# Side-chain replacements in a minibinder against a TfoX/Sxy family protein

The target, a TfoX/Sxy family protein from Alphaproteobacteria (possibly one domain of it): MTRIRDLLNLGPVMENRLAEVDITTAEQLARVGVVEAYARLKFAFGAAITLNALYAMEAAIEGLDWRELPDERKRELREAASATSLAGATTARSEPKA

The starting binder, 69 residues long: DDLSNEELVERLRKLLAIFERRGSNETIQYLLRKAINGPDSPAMRRIRRRYLKLFRKRFPEYIEEMERQ

Co-folded model of the target and the binder:
Amino acid sequence: MTRIRDLLNLGPVMENRLAEVDITTAEQLARVGVVEAYARLKFAFGAAITLNALYAMEAAIEGLDWRELPDERKRELREAASATSLAGATTARSEPKA
Amino acid sequence: DDLSNEELVERLRKLLAIFERRGSNETIQYLLRKAINGPDSPAMRRIRRRYLKLFRKRFPEYIEEMERQ
């Protein structure tokens, strides 16, 4: 079991914030997923949480410095986070392409 | 404000019920359940109070509905 503060990119402040939203270990963060973790953090802490937190968590899970996370991965994360925000409306499910 | 942990939990339960009836925002429902079922600690009291303040600001219509019950 790996503490959040022991991950690259994440320290005691982020560890305390994640604990407040029921994420206390690196294994739990990976299981919950960074997009859901970001949604929890954004609700609980508002403007203090930026997209950099989303990138930092994903890079930490992958063992990368967040500055080395590729731009394409950052775009994918932003799109996933935006889709979660839109999923609160019914339009997100009105025309699925499967 | 002087609300006890029990009074805070009661209000959060009413808010959770509203979200459950409307079937919306599962992230908020999850966080409400953790705050409701958490231990009565100083840290949890701060979280419960902060959540009520956030709901009053961001979801005033849910607060109004809660207060009618």

The site combines the target's charged Glu20, Asp22, Glu36 and Arg40 with its nonpolar Val21, Ala39, Phe43 and Ala44. Binder helices 2 and 3 cover it, surrounding target Phe43 with Ile28, Leu31, Tyr51 and Phe55. All structures and outcomes here are computed predictions, untested by experiment.

Each mutant is built on and compared with the template, the best design so far. Residues belong to the binder unless marked as the target's.

## 1. Leu54

Q: What does asparagine in place of Leu54 do in helix 3?

A: Predicted affinity increases greatly, and this mutant becomes the template. Leucine only grazes target Phe43 and Ala44, whereas asparagine hydrogen-bonds to the backbone of both as the pose shifts. A polar amide probably suits this exposed backbone better than a hydrocarbon does.

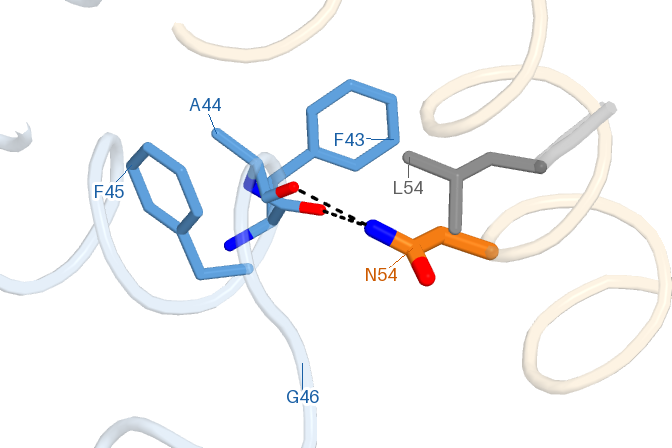
Asparagine (orange) in place of Leu54 (gray), with target Phe43, Ala44, Phe45 and Gly46 (blue). Each close-up shows one of several predicted models, with close polar atoms joined by dashes; the description keeps to bonds found in a majority of the models.

## 2. Phe55

Q: How does leucine in place of neighboring Phe55 fare?

A: It increases predicted affinity and is carried forward. Both side chains rest against target Phe43, so that contact needs no ring. Phe59 also gains packing with target Ala92, perhaps because the smaller leucine lets its neighbors settle differently.

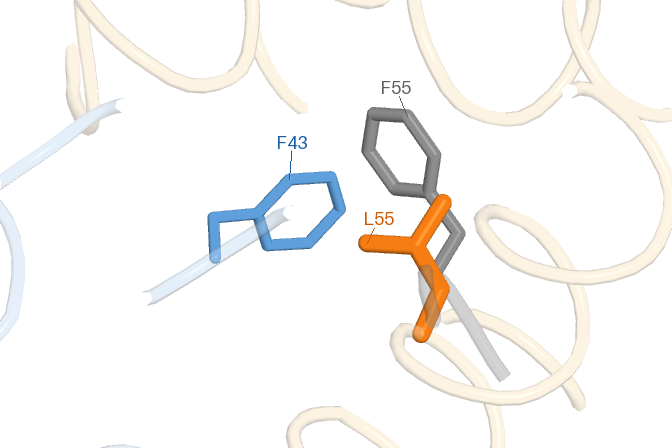
Leucine in place of Phe55, beside target Phe43.

## 3. Tyr30

Q: What follows from glutamate in place of Tyr30, in helix 2?

A: A large decrease in predicted affinity follows, so the template stays. Tyrosine hydrogen-bonds to target Asp22 and lies against both it and target Arg40. Glutamate holds no lasting contact, the pose shifts, and Phe59 leaves target Ala92. Losing the ring and bringing two acids together probably both hurt.

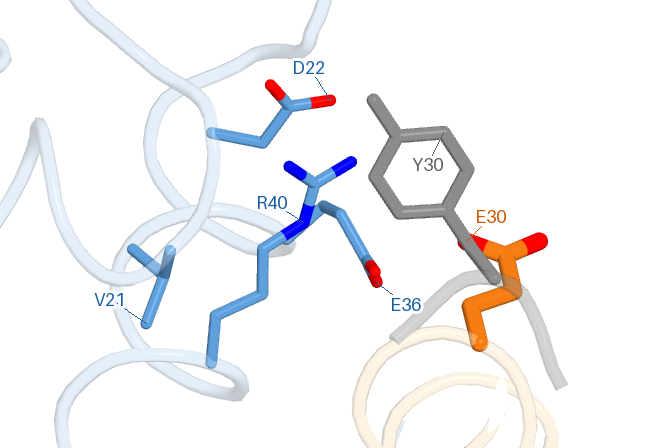
Glutamate in place of Tyr30, with target Asp22 and Arg40.

## 4. Thr27 and Tyr51

Q: What happens with phenylalanine in place of Thr27 (helix 2) and methionine in place of Tyr51 (helix 3)?

A: Predicted affinity decreases sharply, and neither is kept. In the template, Thr27 hydrogen-bonds to target Glu36, while Tyr51 covers target Phe43 and Ala44. The mutant cannot be placed reliably, so its contacts are unknown, and either replacement or both could be responsible.

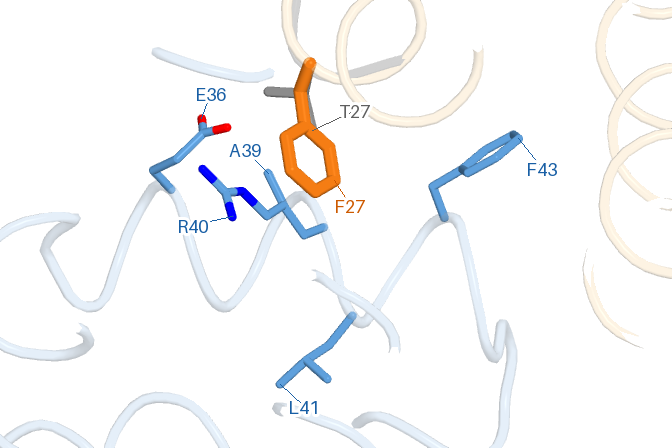
Phenylalanine in place of Thr27, overlaid on the template's pose, with target Glu36, Ala39 and Arg40.

## 5. Arg11 and Arg58

Q: What comes of glutamate in place of Arg11 (helix 1) together with tyrosine in place of Arg58 (helix 3)?

A: Predicted affinity increases, and both enter the template. Position 11 has no stable target contact before or after. Arg58 merely brushes target Phe43 and Ala92, but Tyr58 packs against target Leu86 and shares a backbone-to-backbone hydrogen bond with target Thr90.

In the shifted pose, Asn25 bonds to the backbone of target Ala87, Pro60 meets target Thr90, and Phe59 trades target Ala92 for target Gly88. Engaging this target loop plausibly explains the gain, though neither replacement is tested alone.

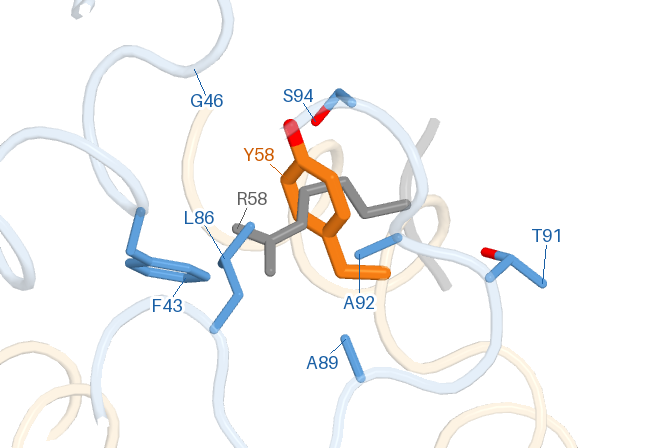
Tyrosine in place of Arg58, with target Phe43, Leu86 and Ala92.

## 6. Tyr58

Q: What is the effect of valine in place of Tyr58?

A: Predicted affinity decreases greatly, and tyrosine stays. Valine keeps neither of tyrosine's contacts. The binder moves, parting Asn25 from target Ala87, Asn54 from its packing with target Phe43, and Pro60 from target Thr90. Valine is probably too short to reach target Leu86.

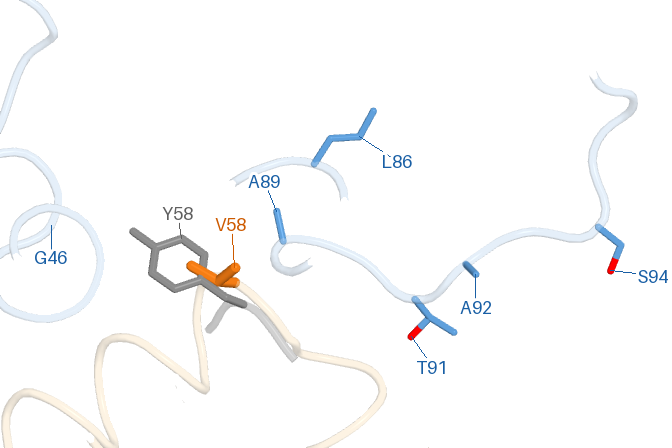
Valine in place of Tyr58, with target Gly46, Leu86 and Ala89.

## 7. Lys34 and Tyr58

Q: How about glutamine in place of Lys34 (helix 2) plus histidine in place of Tyr58?

A: The pair decreases predicted affinity and is dropped. Neutral glutamine cannot keep lysine's salt bridge to target Asp22. Histidine only skims target Arg93, and the loop contacts of Asn25, Phe59 and Pro60 vanish as the pose shifts. Both losses could matter, and their shares cannot be separated.

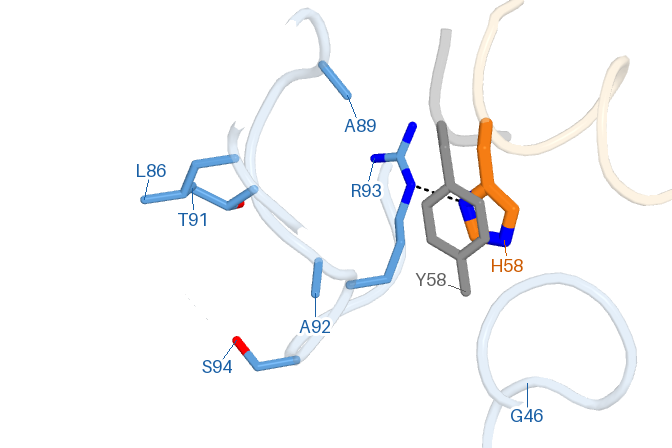
Histidine in place of Tyr58, with target Leu86 and Arg93.

## 8. Ile28

Q: What does valine in place of Ile28 do in helix 2?

A: Predicted affinity is about unchanged, and the template keeps isoleucine. Valine still reaches target Phe43, so one less carbon seems tolerable. Elsewhere, Phe59 gains packing against that ring while Asn54 loses it, and Tyr58 meets target Gly46.

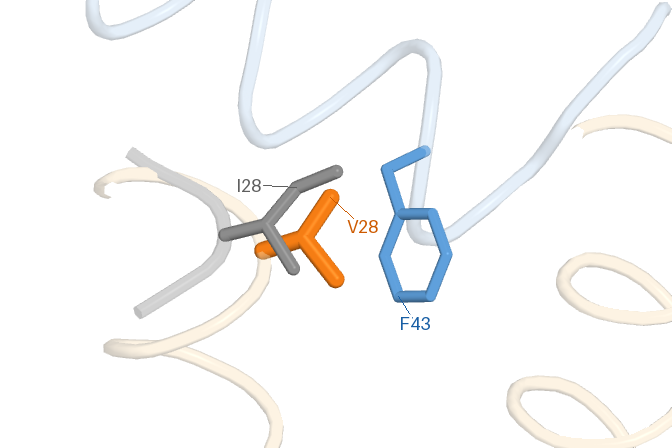
Valine in place of Ile28, beside target Phe43.

## 9. Tyr51

Q: How does phenylalanine in place of Tyr51 fare?

A: Predicted affinity decreases steeply, so tyrosine remains. Either ring lies against target Phe43 and Ala44, and local contacts do not explain the result. The missing hydroxyl may act indirectly: although Arg50 gains packing with target Ala44, Asn25 and Tyr58 lose their hydrogen bonds to the target loop, and Pro60 leaves target Thr90.

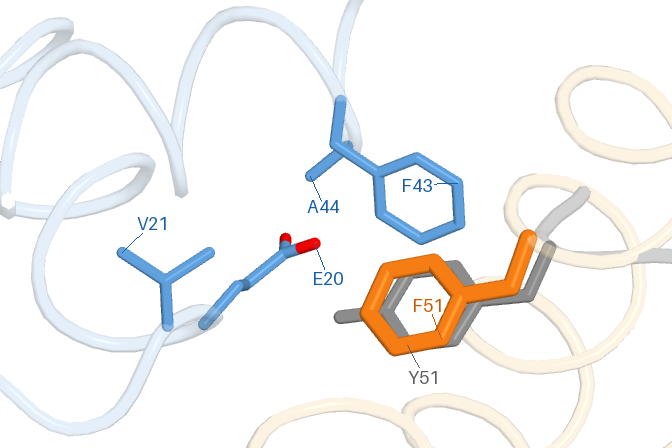
Phenylalanine in place of Tyr51, with target Glu20, Val21, Phe43 and Ala44.

## 10. Arg50

Q: What results from histidine in place of Arg50, in helix 3?

A: The result is a large decrease in predicted affinity, and arginine is retained. Histidine keeps the packing with target Phe45 and bonds to the backbone of target Ala44, but offers target Glu20 a hydrogen bond where arginine makes a salt bridge. The lost charge probably matters, and Asn25, Asn54 and Tyr58 lose contacts too.

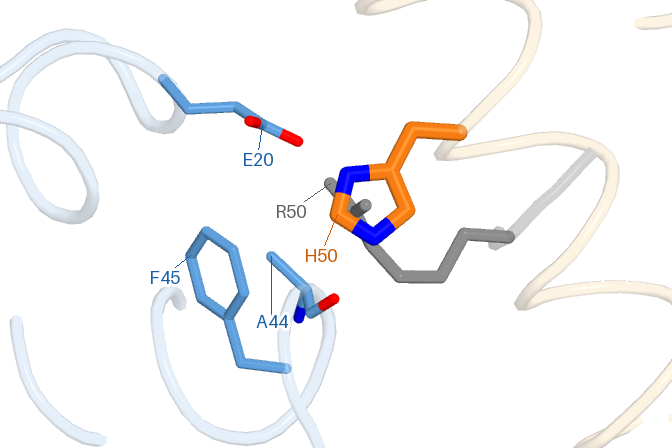
Histidine in place of Arg50, with target Glu20, Ala44 and Phe45.

## 11. Arg50

Q: And isoleucine in place of Arg50?

A: Predicted affinity again decreases greatly, leaving the template as it is. Isoleucine hardly reaches target Glu20 and Ala44, giving up both the salt bridge and target Phe45. Tyr51 swaps packing with target Ala44 for a bond to the backbone of target Glu20, and Pro60 leaves target Thr90. Both mutants suggest that position 50 needs a long, positive side chain.

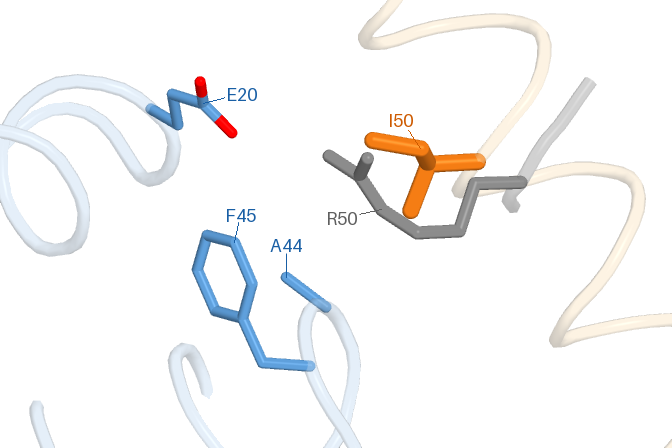
Isoleucine in place of Arg50, with target Glu20, Ala44 and Phe45.

## 12. Asn25 and Glu61

Q: What happens with histidine in place of Asn25 (in a loop) and phenylalanine in place of Glu61 (helix 4)?

A: Together they decrease predicted affinity, and neither is adopted. Histidine bonds to target Ser85 instead of target Ala87. Phenylalanine lies against target Ala92 and Arg93, where glutamate only grazes target Thr90. The shifted pose, however, costs Tyr58 its backbone bond, Phe59 its contact with target Gly88, and Pro60 its packing. These losses apparently outweigh the gains, though neither replacement can be singled out.

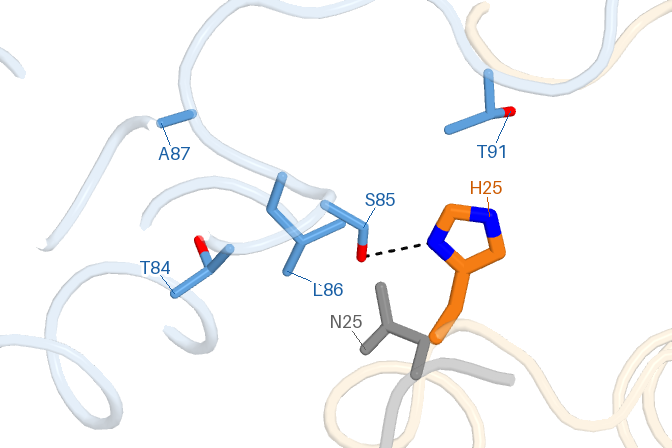
Histidine in place of Asn25, with target Ser85, Leu86 and Ala87.

## 13. Ile47

Q: What is the effect of valine in place of Ile47, in helix 3?

A: Predicted affinity holds roughly steady, and isoleucine stays. Both branched side chains sit against target Glu20, so the extra carbon appears dispensable.

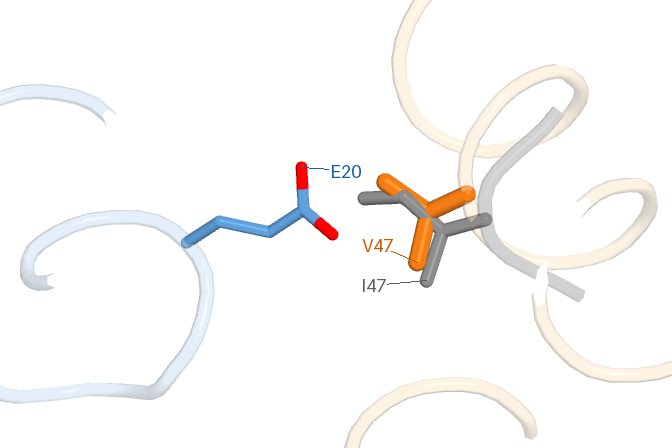
Valine in place of Ile47, beside target Glu20.

## 14. Glu61

Q: What does methionine in place of Glu61 do?

A: It leaves predicted affinity about the same and is not carried forward. Each residue only brushes target Thr90, suggesting that this peripheral charge contributes little.

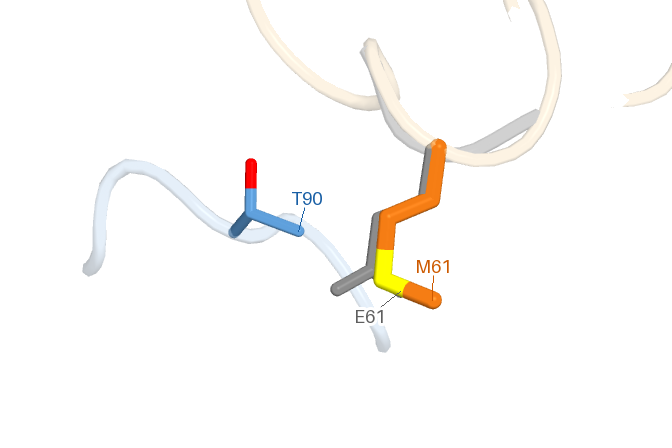
Methionine in place of Glu61, beside target Thr90.

## 15. Glu61

Q: And tyrosine in place of Glu61?

A: Here predicted affinity decreases, so glutamate remains. Tyrosine finds no lasting partner, Phe59 gains target Leu86, and Asn54 loses its packing with target Phe43. A bulky ring may disturb its neighbors, which would also fit mutant 12.

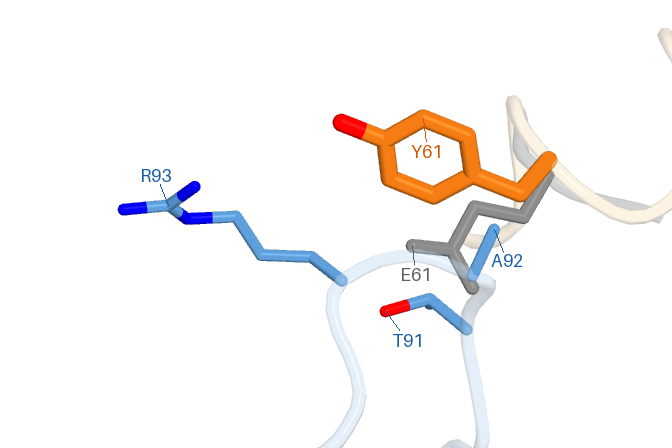
Tyrosine in place of Glu61, with the template overlaid on the new pose, near target Thr91, Ala92 and Arg93.

## 16. Pro60

Q: How does tyrosine in place of Pro60 fare in helix 4?

A: Predicted affinity decreases sharply, and proline is kept. Proline rests against target Thr90, while tyrosine only skims target Arg93. New packing between Glu61 and target Ala92 evidently fails to compensate.

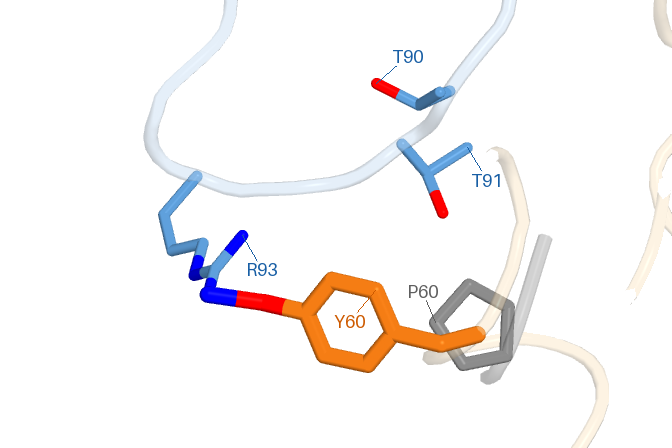
Tyrosine in place of Pro60, with target Thr90, Thr91 and Arg93.

## 17. Pro60

Q: What about methionine in place of Pro60?

A: This too greatly decreases predicted affinity and is discarded. Methionine makes no stable contact. In the shifted pose Ile28 reaches target Leu86, but Asn25, Asn54 and Tyr58 lose contacts. Since a large ring and a flexible chain both do poorly, proline's compact shape or restricted backbone probably matters.

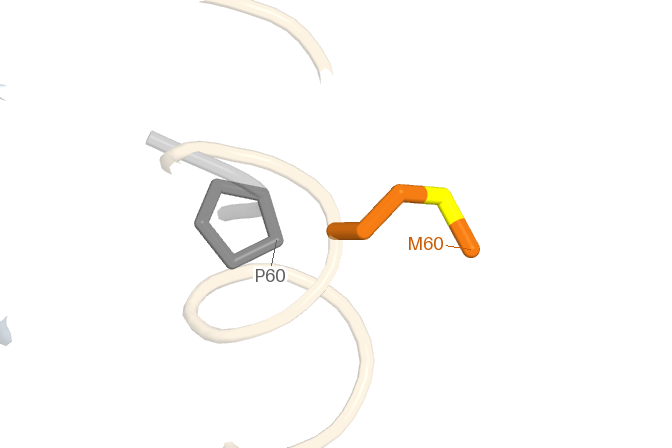
Methionine in place of Pro60, with the template overlaid on the new pose and no target residue near enough to draw.

## 18. Thr27

Q: What follows from lysine in place of Thr27?

A: Predicted affinity decreases greatly, and threonine stays. Threonine hydrogen-bonds to target Glu36 and nestles against target Ala39 and Arg40. Lysine forms a salt bridge with the glutamate but loses the other two. The binder shifts, and although Tyr51 gains a bond to target Glu20, Asn25, Tyr30 and Tyr58 lose contacts. Fit seems to outweigh charge here, consistent with mutant 4.

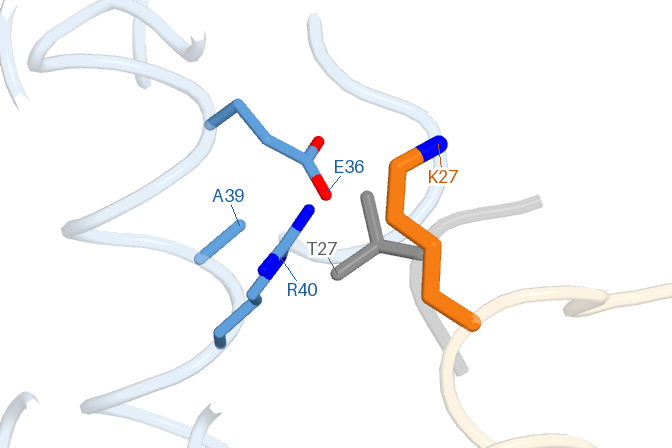
Lysine in place of Thr27, with target Glu36, Ala39 and Arg40.

## What this target wants

The best design is mutant 5, whose predicted affinity is far above the starting binder's and whose interface is modelled with confidence. It carries Glu11, Asn54, Leu55 and Tyr58.

Its sequence: DDLSNEELVEELRKLLAIFERRGSNETIQYLLRKAINGPDSPAMRRIRRRYLKNLRKYFPEYIEEMERQ

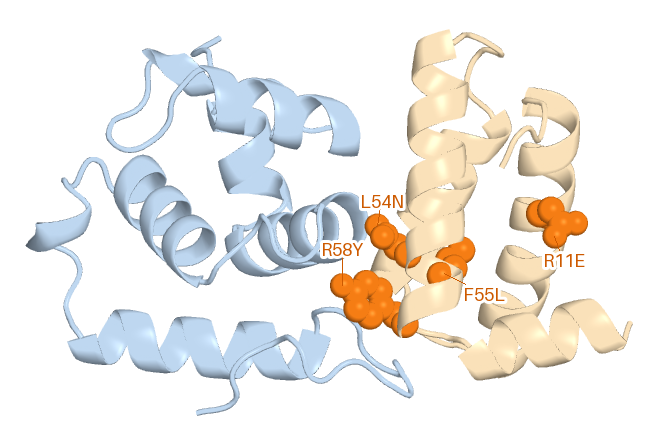
The final complex, with the target pale blue, the binder pale orange and the replaced side chains as orange spheres.

Around target Phe43, the predictions favor nonpolar packing from Ile28, Leu31 and Leu55, tyrosine specifically at 51, and asparagine at 54 to bond with the target backbone. Valine is tolerated at 28 and 47.

The target's acidic residues are best matched by polar partners of suitable shape: small Thr27 for target Glu36, Tyr30 and probably Lys34 for target Asp22, and long, positive Arg50 for target Glu20. Along the target loop from Leu86 to Thr90, the predictions favor Tyr58 and Pro60, supported by contacts from Asn25 and Phe59.

They disfavor bulk at 27, an acid at 30, shorter neutral residues at 50, phenylalanine at 51, valine at 58, large replacements for Pro60 and probably aromatic rings at 61. Many mutants with decreased predicted affinity also lose target loop contacts made by unchanged residues, so each new contact is best weighed against what the rest of the interface gives up.